Scientist: What is the starting design, and how does it sit on its target? I have these sequences.

The target, a bacterial RidA family protein: MNPSLTPIVLSNTSKKSTFSPAVRVGDLLFISGMTAVNDEHQIVGEDIVEQARFIYQKMDKVLRAAGLGFDSVIETHEYVTTLKDYDKTAEVRREVFNNGPYPAATGVQVAGLVRPGALIEISAIAYAGAEKGLAIAG

The starting nanobody: EVQLVESGGGVVQPGRSLRLSCAASGFSFSVFIMHWVRQAPGKGLEWIGNIRLFGRTNYNPSLKSLVTISRDDSTNTLYLQMNSLRAEDTAIYYCARYSEVSEILDYWGKGTLVTVSS

Predicted structure:
Amino acid sequence: MNPSLTPIVLSNTSKKSTFSPAVRVGDLLFISGMTAVNDEHQIVGEDIVEQARFIYQKMDKVLRAAGLGFDSVIETHEYVTTLKDYDKTAEVRREVFNNGPYPAATGVQVAGLVRPGALIEISAIAYAGAEKGLAIAG
Amino acid sequence: EVQLVESGGGVVQPGRSLRLSCAASGFSFSVFIMHWVRQAPGKGLEWIGNIRLFGRTNYNPSLKSLVTISRDDSTNTLYLQMNSLRAEDTAIYYCARYSEVSEILDYWGKGTLVTVSS
């Protein structure tokens, strides 16, 4: 038996977009990679920390549209073009994940990101059961 | 140009409430941790509290029952609500922006004076 795919649609989603902000499959939510671009197609944030904060503000909207919060996020992937101040994005993660427990994480430097001016792109996977703390009981 | 402008200060009687505002411009207000700090006459700076992502706040434990910090990112405005004011709350009140990369309060307003007097 295959669960159906349920795209998450935001009010600002472009009709021409070739990807969804996120896709729900059963209890899993796959969140598309985000850069710190606003609705006016401008990058918000002059450094990687400011951009990371804006990305998580956008991700919050996607999670809420799916009826979830950051306590459901089980994995993040961070793609950065610079390591300058990347270590300081940890403070943003402490705020976002309320000082833990934290999702699994990958952070890598890449040659470039598609969005001009982007210093960091973040994707995530959420699991609806994680909010109950069931995965941590061992 | 980063600017922070506090307002709402003045003379108030003990026991009353007062709401201070801080109008921010010249930066992406929503992505910054913002702080309130005060300085009583002849005293050093006293941290009041901050507001972080998603509206989460931290307060100086000695002031926690008396103050509430909020923000409105649509108007780039930071607020400080103070209740049950006492004479010792007489101070200049500042809003300040926290730089995570520098780990300091890098921009401050000029402050607004609150005088609690009968």
């Amino acid at each position: 038996m295959n669960p159906s795919l349920t795209p998450i649609v935001l009010s600002n989603t472009s009709k021409k977009s070739t990807f969804s902000p996120a896709v729900r499959v059963g209890d899993l939510l796959f969140i598309s990679g985000m850069t710190a671009v606003n609705d006016e197609h401008q990058i918000v944030g002059e450094d990687i920390v400011e951009q990371a904060r804006f990305i998580y503000q956008k991700m919050d909207k996607v999670l809420r549209a799916a009826g979830l919060g950051f306590d459901s996020v089980i994995e993040t992937h961070e793609y950065v073009t610079t390591l300058k101040d990347y270590d300081k994005t940890a403070e943003v993660r402490r705020e976002v994940f309320n000082n833990g427990p934290y999702p699994a994480a990958t952070g890598v430097q890449v040659a470039g990101l598609v969005r001009p001016g982007a210093l960091i792109e973040i994707s995530a996977i959420a699991y609806a059961g994680a909010e109950k703390g069931l995965a941590i009981a061992g | 140009e980063v600017q922070l402008v506090e307002s709402g200060g003045g003379v108030v009687q003990p026991g009353r409430s007062l709401r201070l505002s801080c109008a921010a411009s010249g930066f992406s207000f929503s992505v910054f941790i913002m702080h309130w700090v005060r300085q009583a006459p002849g005293k050093g700076l006293e941290w009041i509290g901050n507001i972080r992502l998603f509206g989460r706040t931290n307060y100086n434990p000695s002031l926690k029952s008396l103050v509430t910090i909020s923000r409105d990112d649509s108007t780039n405005t930071l607020y400080l609500q103070m209740n049950s004011l006492r004479a010792e709350d007489t101070a200049i009140y500042y809003c300040a922006r926290y730089s995570e990369v520098s780990e300091i309060l890098d921009y401050w307003g000029k402050g607004t004076l609150v005088t609690v007097s009968s």

Colleague: The structures and outcomes I describe are computed by a structural model, so they are plausible but unverified. Numbering runs sequentially along each chain, without an antibody scheme.

The binder sits on a largely helical surface. In CDR1, its V31 lies against target E50, R53 and F54. In CDR2, its L53 meets target Q57 and E95, while its own F54 rests among target Q57, D60, F70 and V96. In CDR3, its E100 forms a salt bridge with target R53, and its V101 reaches target D47, V49 and D85. Each trial is compared with the best design so far, the template.

Scientist: What's the effect of V101Q on binding to the target?

Colleague: Negative, as predicted, so the template stays. The glutamine hydrogen-bonds to target D47 and D85 and keeps the backbone bond to target K88, but valine's packing is lost. Polar groups must shed water to pair up, so the new bonds may not repay that loss.

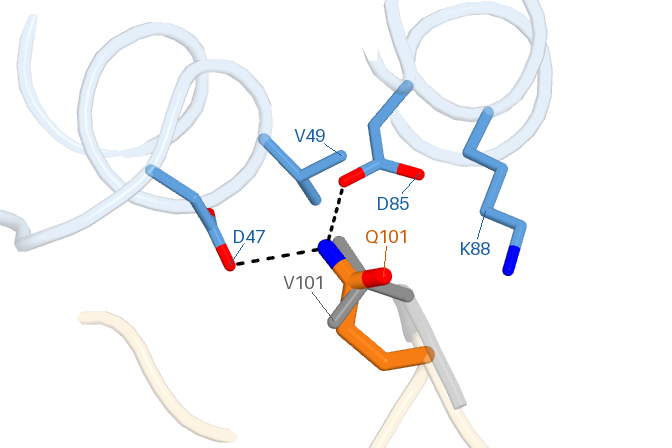
V101Q beside target D47, V49, D85 and K88, with the old side chain gray, the new one orange and target residues blue. Each close-up shows one of several predicted models, with close polar atoms joined by dashes; the text follows the consensus of the predictions, so the two can differ.

Scientist: Would V31Y+L53R likely compromise the binder's hold on the target?

Colleague: Yes, the predicted loss is large. The variant has no reliable placement, so its contacts are unknown. Tyrosine may be too bulky for valine's place against target E50, R53 and F54, and the new arginine may be repelled by target R53. Either could be responsible.

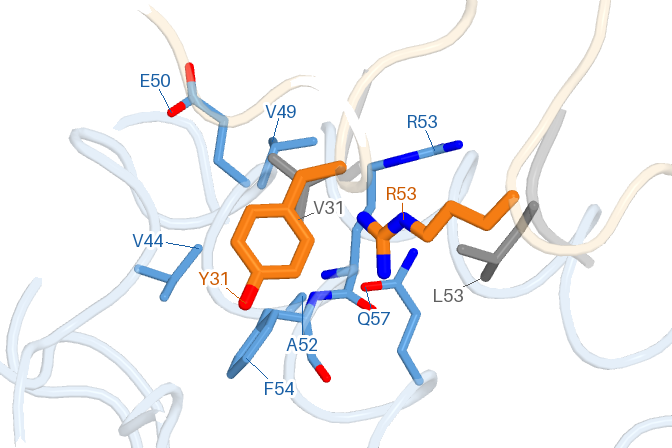
V31Y+L53R laid onto the template's pose, near target E50, R53, F54 and Q57.

Scientist: With R52K, is binding tightened or loosened?

Colleague: Tightened, by the look of the prediction, and this becomes the template. The binder's arginine rests against target E95. Lysine keeps that contact and adds a salt bridge to target E91. The charge is unchanged, so the slimmer side chain probably positions it better in this acidic patch.

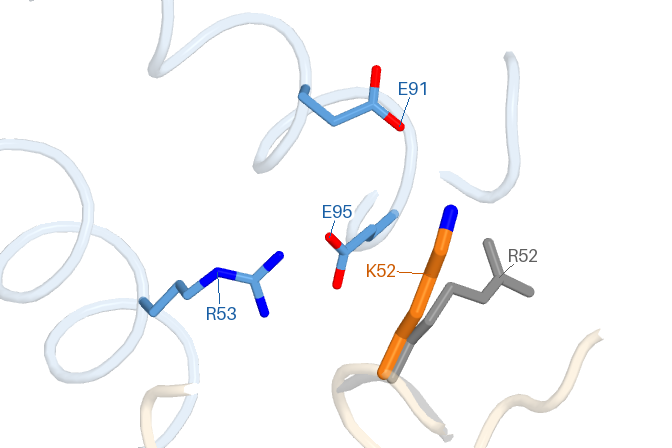
R52K with target R53, E91 and E95.

Scientist: What does I33R+L53I do to binding?

Colleague: Neutral is the prediction, so neither mutation is kept. Binder R33 forms salt bridges with target E91 and E95, but also approaches the positive target R53. Binder I53 still touches that arginine, while losing leucine's contact with target Q57 and the backbone bond to target E95. Gains and losses plausibly cancel.

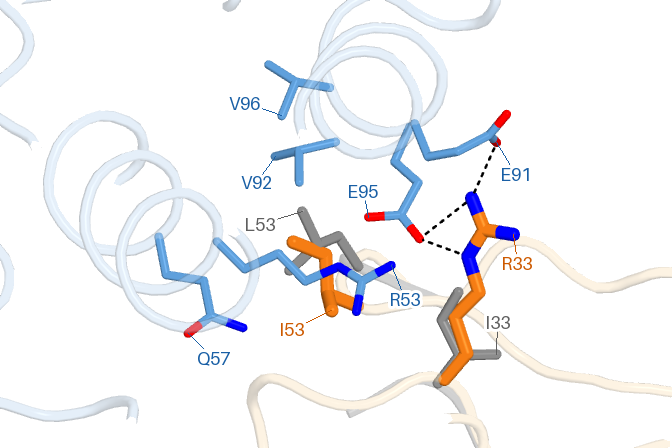
I33R+L53I among target R53, Q57, E91 and E95.

Scientist: Would F32R+I33D likely weaken the hold?

Colleague: Unlikely; the modelled hold stays about the same, and the template is unchanged. Binder R32 preserves phenylalanine's packing against target E50 and adds a salt bridge to it. Binder D33 replaces packing against target R53 with another bridge, but lies near the negative target E95. Position 33 faces both charges, so either sign seems to bring repulsion along with attraction.

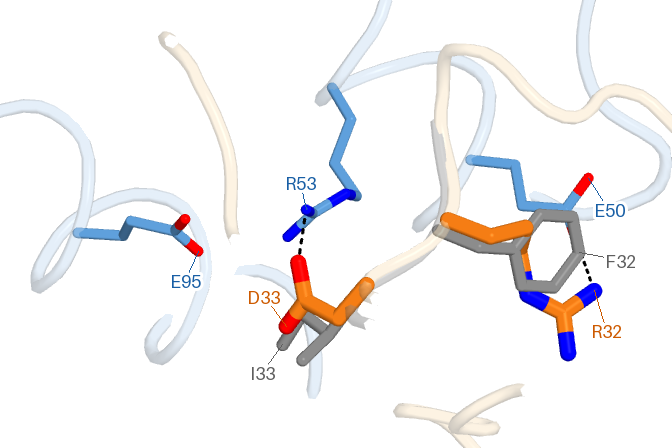
F32R+I33D beside target E50, R53 and E95.

Scientist: Does F54S tighten or loosen binding?

Colleague: It loosens it greatly in the prediction, leaving no dependable pose. The binder's phenylalanine spans target Q57, D60, F70 and V96, and serine is probably too small and polar to cover that partly hydrophobic patch. As a lone mutation, it points directly to this side chain's importance.

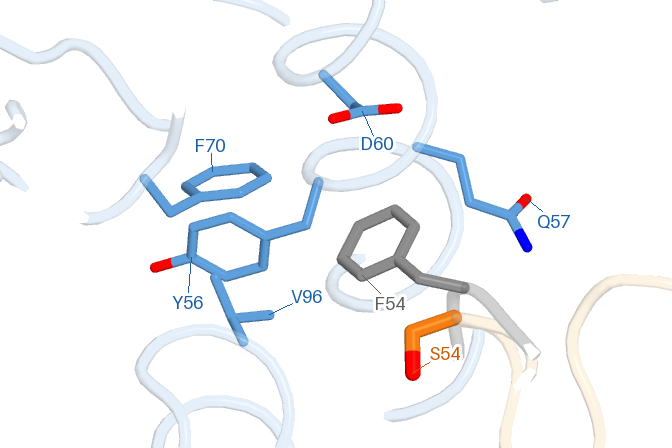
F54S laid onto the template's pose, with target Y56, Q57, D60, F70 and V96.

Scientist: What's the effect of L53R+R56E on binding?

Colleague: Strongly negative, as modelled, and the binder's position becomes uncertain. In the template, binder L53 lies against target R53 and Q57, while binder R56 bonds to the backbone of target E95 and touches target N98. The mutations would put a positive charge near target R53 and a negative one near target E95, so both may repel.

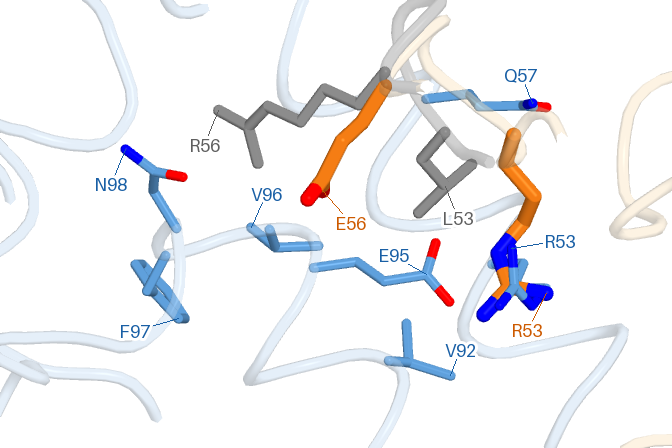
L53R+R56E overlaid on the template's pose, near target R53, Q57, E95 and N98.

Scientist: Would S30V+S102A likely compromise the hold?

Colleague: Unlikely; the hold is predicted to tighten, and both mutations enter the template. Binder V30 keeps serine's backbone bond to target Q57 and adds packing against target F54, while binder V31 regains a backbone bond to target R53. Binder position 102 makes no lasting contact either way. Covering the target's aromatic ring is the likelier explanation, though the pair is never separated.

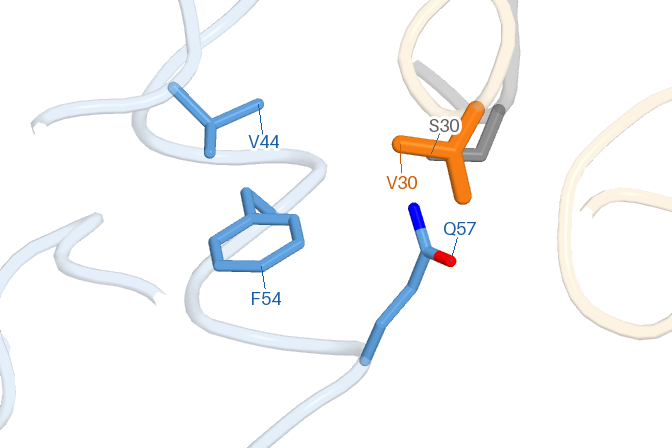
S30V with target V44, F54 and Q57.

Scientist: With S28L+R56K, is binding tightened or loosened?

Colleague: Loosened a great deal, going by the prediction. Binder L28 settles against target V44, which serine only grazes. Binder K56 keeps the bond to target E95's backbone and adds one to target N98. However, binder V30 and V31 lose their backbone bonds to the target, and binder F54 loses contact with target V96. The local gains may come at the cost of seating both loops.

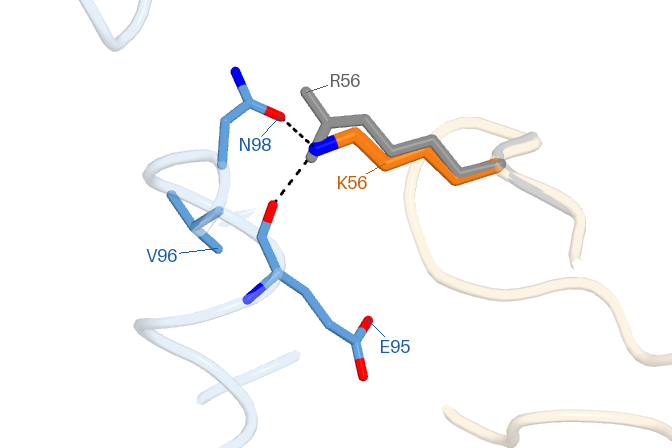
R56K beside target E95, V96 and N98.

Scientist: Briefly, how does V30Y+E103L affect binding?

Colleague: Very negatively, as computed. Binder Y30 retains valine's contacts with target F54 and Q57 and also reaches target V44. Binder E103 only brushes target K88, and leucine there makes no stable contact. These small contact changes don't explain so large a drop.

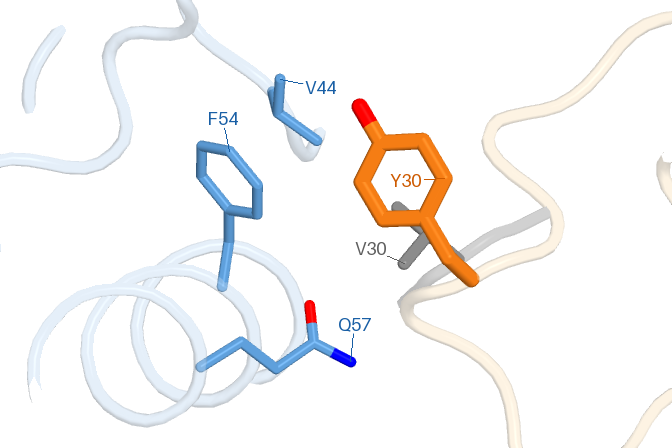
V30Y near target V44, F54 and Q57.

Scientist: Is V30F+I33D likely to compromise the hold?

Colleague: Yes, severely, the prediction says. Binder F30 adds contact with target V44, and binder D33 again pairs with target R53 close to target E95. Binder E100 loses its bridge to target R53 and now lies by target E91, although binder K52 gains a bridge to target E95. Since I33D appears in an earlier neutral pair, suspicion falls on the large ring at 30, but competition for target R53 could also matter.

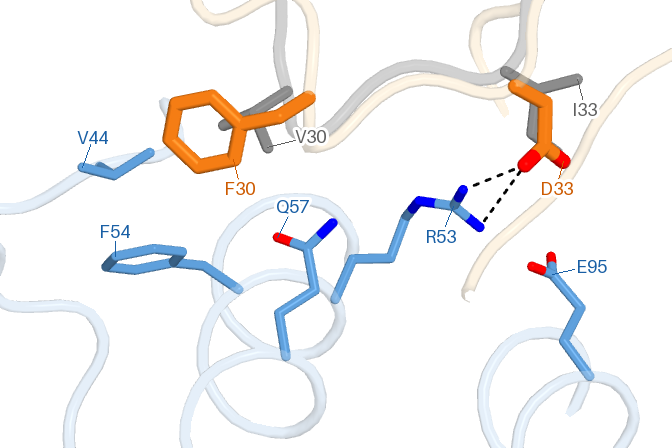
V30F+I33D with target V44, R53, F54, Q57 and E95.

Scientist: Is binding tighter or looser with V31N+F32N?

Colleague: Far looser, by the look of the model, with no trustworthy pose. In the template, binder V31 and F32 both lean on target E50, and the valine also meets target F54. Two polar amides probably replace that nonpolar surface poorly, though their separate effects are unknown.

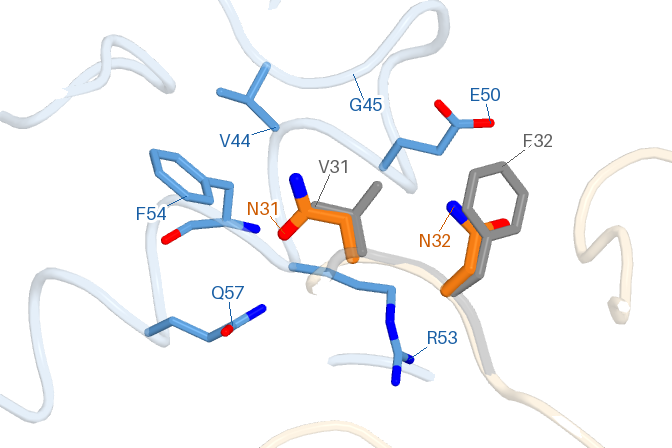
V31N+F32N laid onto the template's pose, by target E50, R53, F54 and Q57.

Scientist: What's the effect of N58D+E100S?

Colleague: Positive for predicted binding, and both are carried forward. Binder E100 bridges to target R53 but sits near the like-charged target E95. Serine keeps the contact with target V49 and hydrogen-bonds to target R53 and E91, while binder L53 gains packing against target E95. A neutral hydroxyl may suit these mixed charges better. Binder position 58 has no persistent contact before or after, but N58D could still contribute.

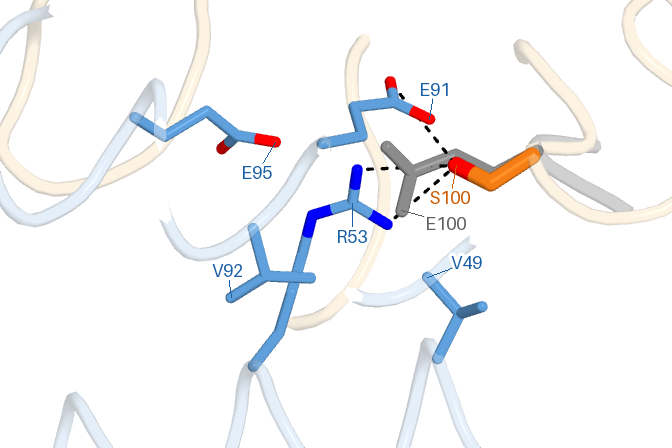
E100S among target V49, R53, E91 and E95.

Scientist: Would S28A+V101R likely weaken the hold?

Colleague: Yes, a weaker hold is expected. Binder A28, like serine, only skims target V44. Binder R101 keeps valine's contacts and adds a salt bridge to target D47, but neighbouring binder S100 loses its contact with target V49 and its bond to target R53. Accommodating the long arginine may disturb CDR3.

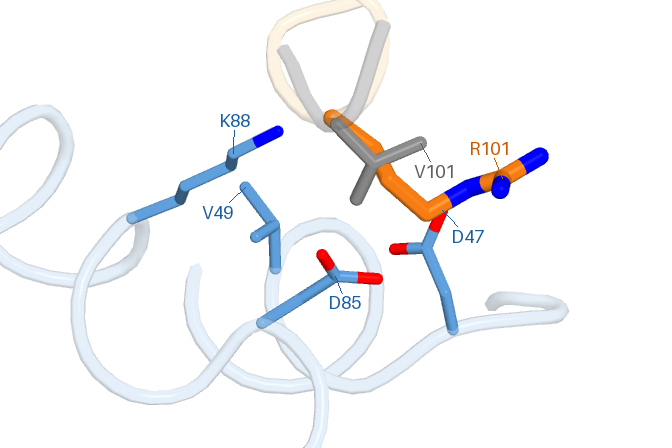
V101R beside target D47, V49, D85 and K88.

Scientist: With L53T+F54K, is binding tightened or loosened?

Colleague: Sharply loosened in the prediction, and no convincing pose emerges. Binder L53 and F54 together cover target R53, Q57, D60, F70, E95 and V96. Threonine offers less nonpolar surface, and lysine would bring a charge toward the hydrophobic target F70 and V96. That fits the F54S result, without isolating either mutation.

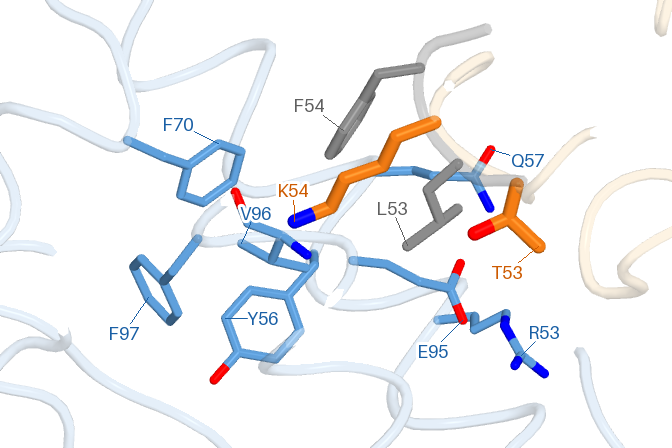
L53T+F54K overlaid on the template's pose, near target R53, Q57, F70, E95 and V96.

Scientist: What's the effect of S28D?

Colleague: Neutral for modelled binding, so the template keeps serine. The aspartate makes fuller contact with target V44 and hydrogen-bonds to the backbone of target G45. The cost of drawing a carboxylate out of water may offset those gains.

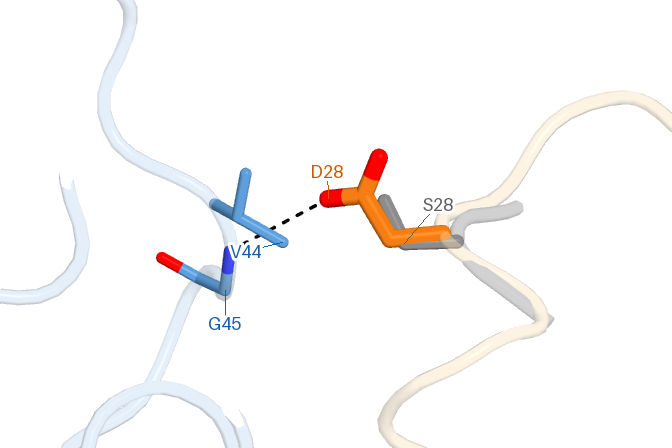
S28D with target V44 and G45.

Scientist: Which design comes out best overall?

Colleague: The one carrying S30V+R52K+N58D+E100S+S102A. It is predicted to bind far better than the start, with a confidently modelled interface.

Its sequence is: EVQLVESGGGVVQPGRSLRLSCAASGFSFVVFIMHWVRQAPGKGLEWIGNIKLFGRTDYNPSLKSLVTISRDDSTNTLYLQMNSLRAEDTAIYYCARYSSVAEILDYWGKGTLVTVSS

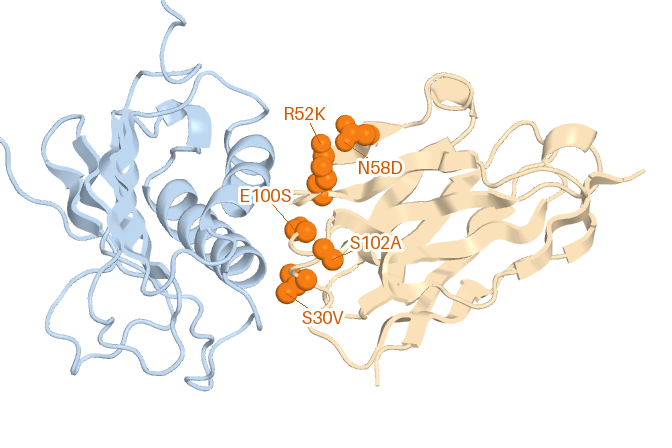
The whole final complex, with the target pale blue, the binder pale orange and side chains that differ from the start as orange spheres.

Scientist: So what does this target want from a binder?

Colleague: The predictions favor nonpolar packing supported by backbone hydrogen bonds. The clearest case is binder F54 against target F70 and V96. Beside it, they favor leucine at binder 53, with isoleucine tolerated in one pair. Compact valines suit binder 30 and 31, against target F54, and binder 101, against target D47 and D85.

Around target R53, E91 and E95, they favor lysine at binder 52, although its bridge to target E91 is absent from the final model. A small, neutral hydrogen-bonding residue appears to suit binder 100, on the evidence of a paired mutation.

They argue against serine or lysine at binder 54 and long polar side chains at binder 101. From paired mutations only, they also disfavor aromatics at binder 30, arginine at binder 53 and asparagines at binder 31 and 32. An extra salt bridge or hydrogen bond seems to offer little when it brings like charges together or costs existing packing and backbone bonds.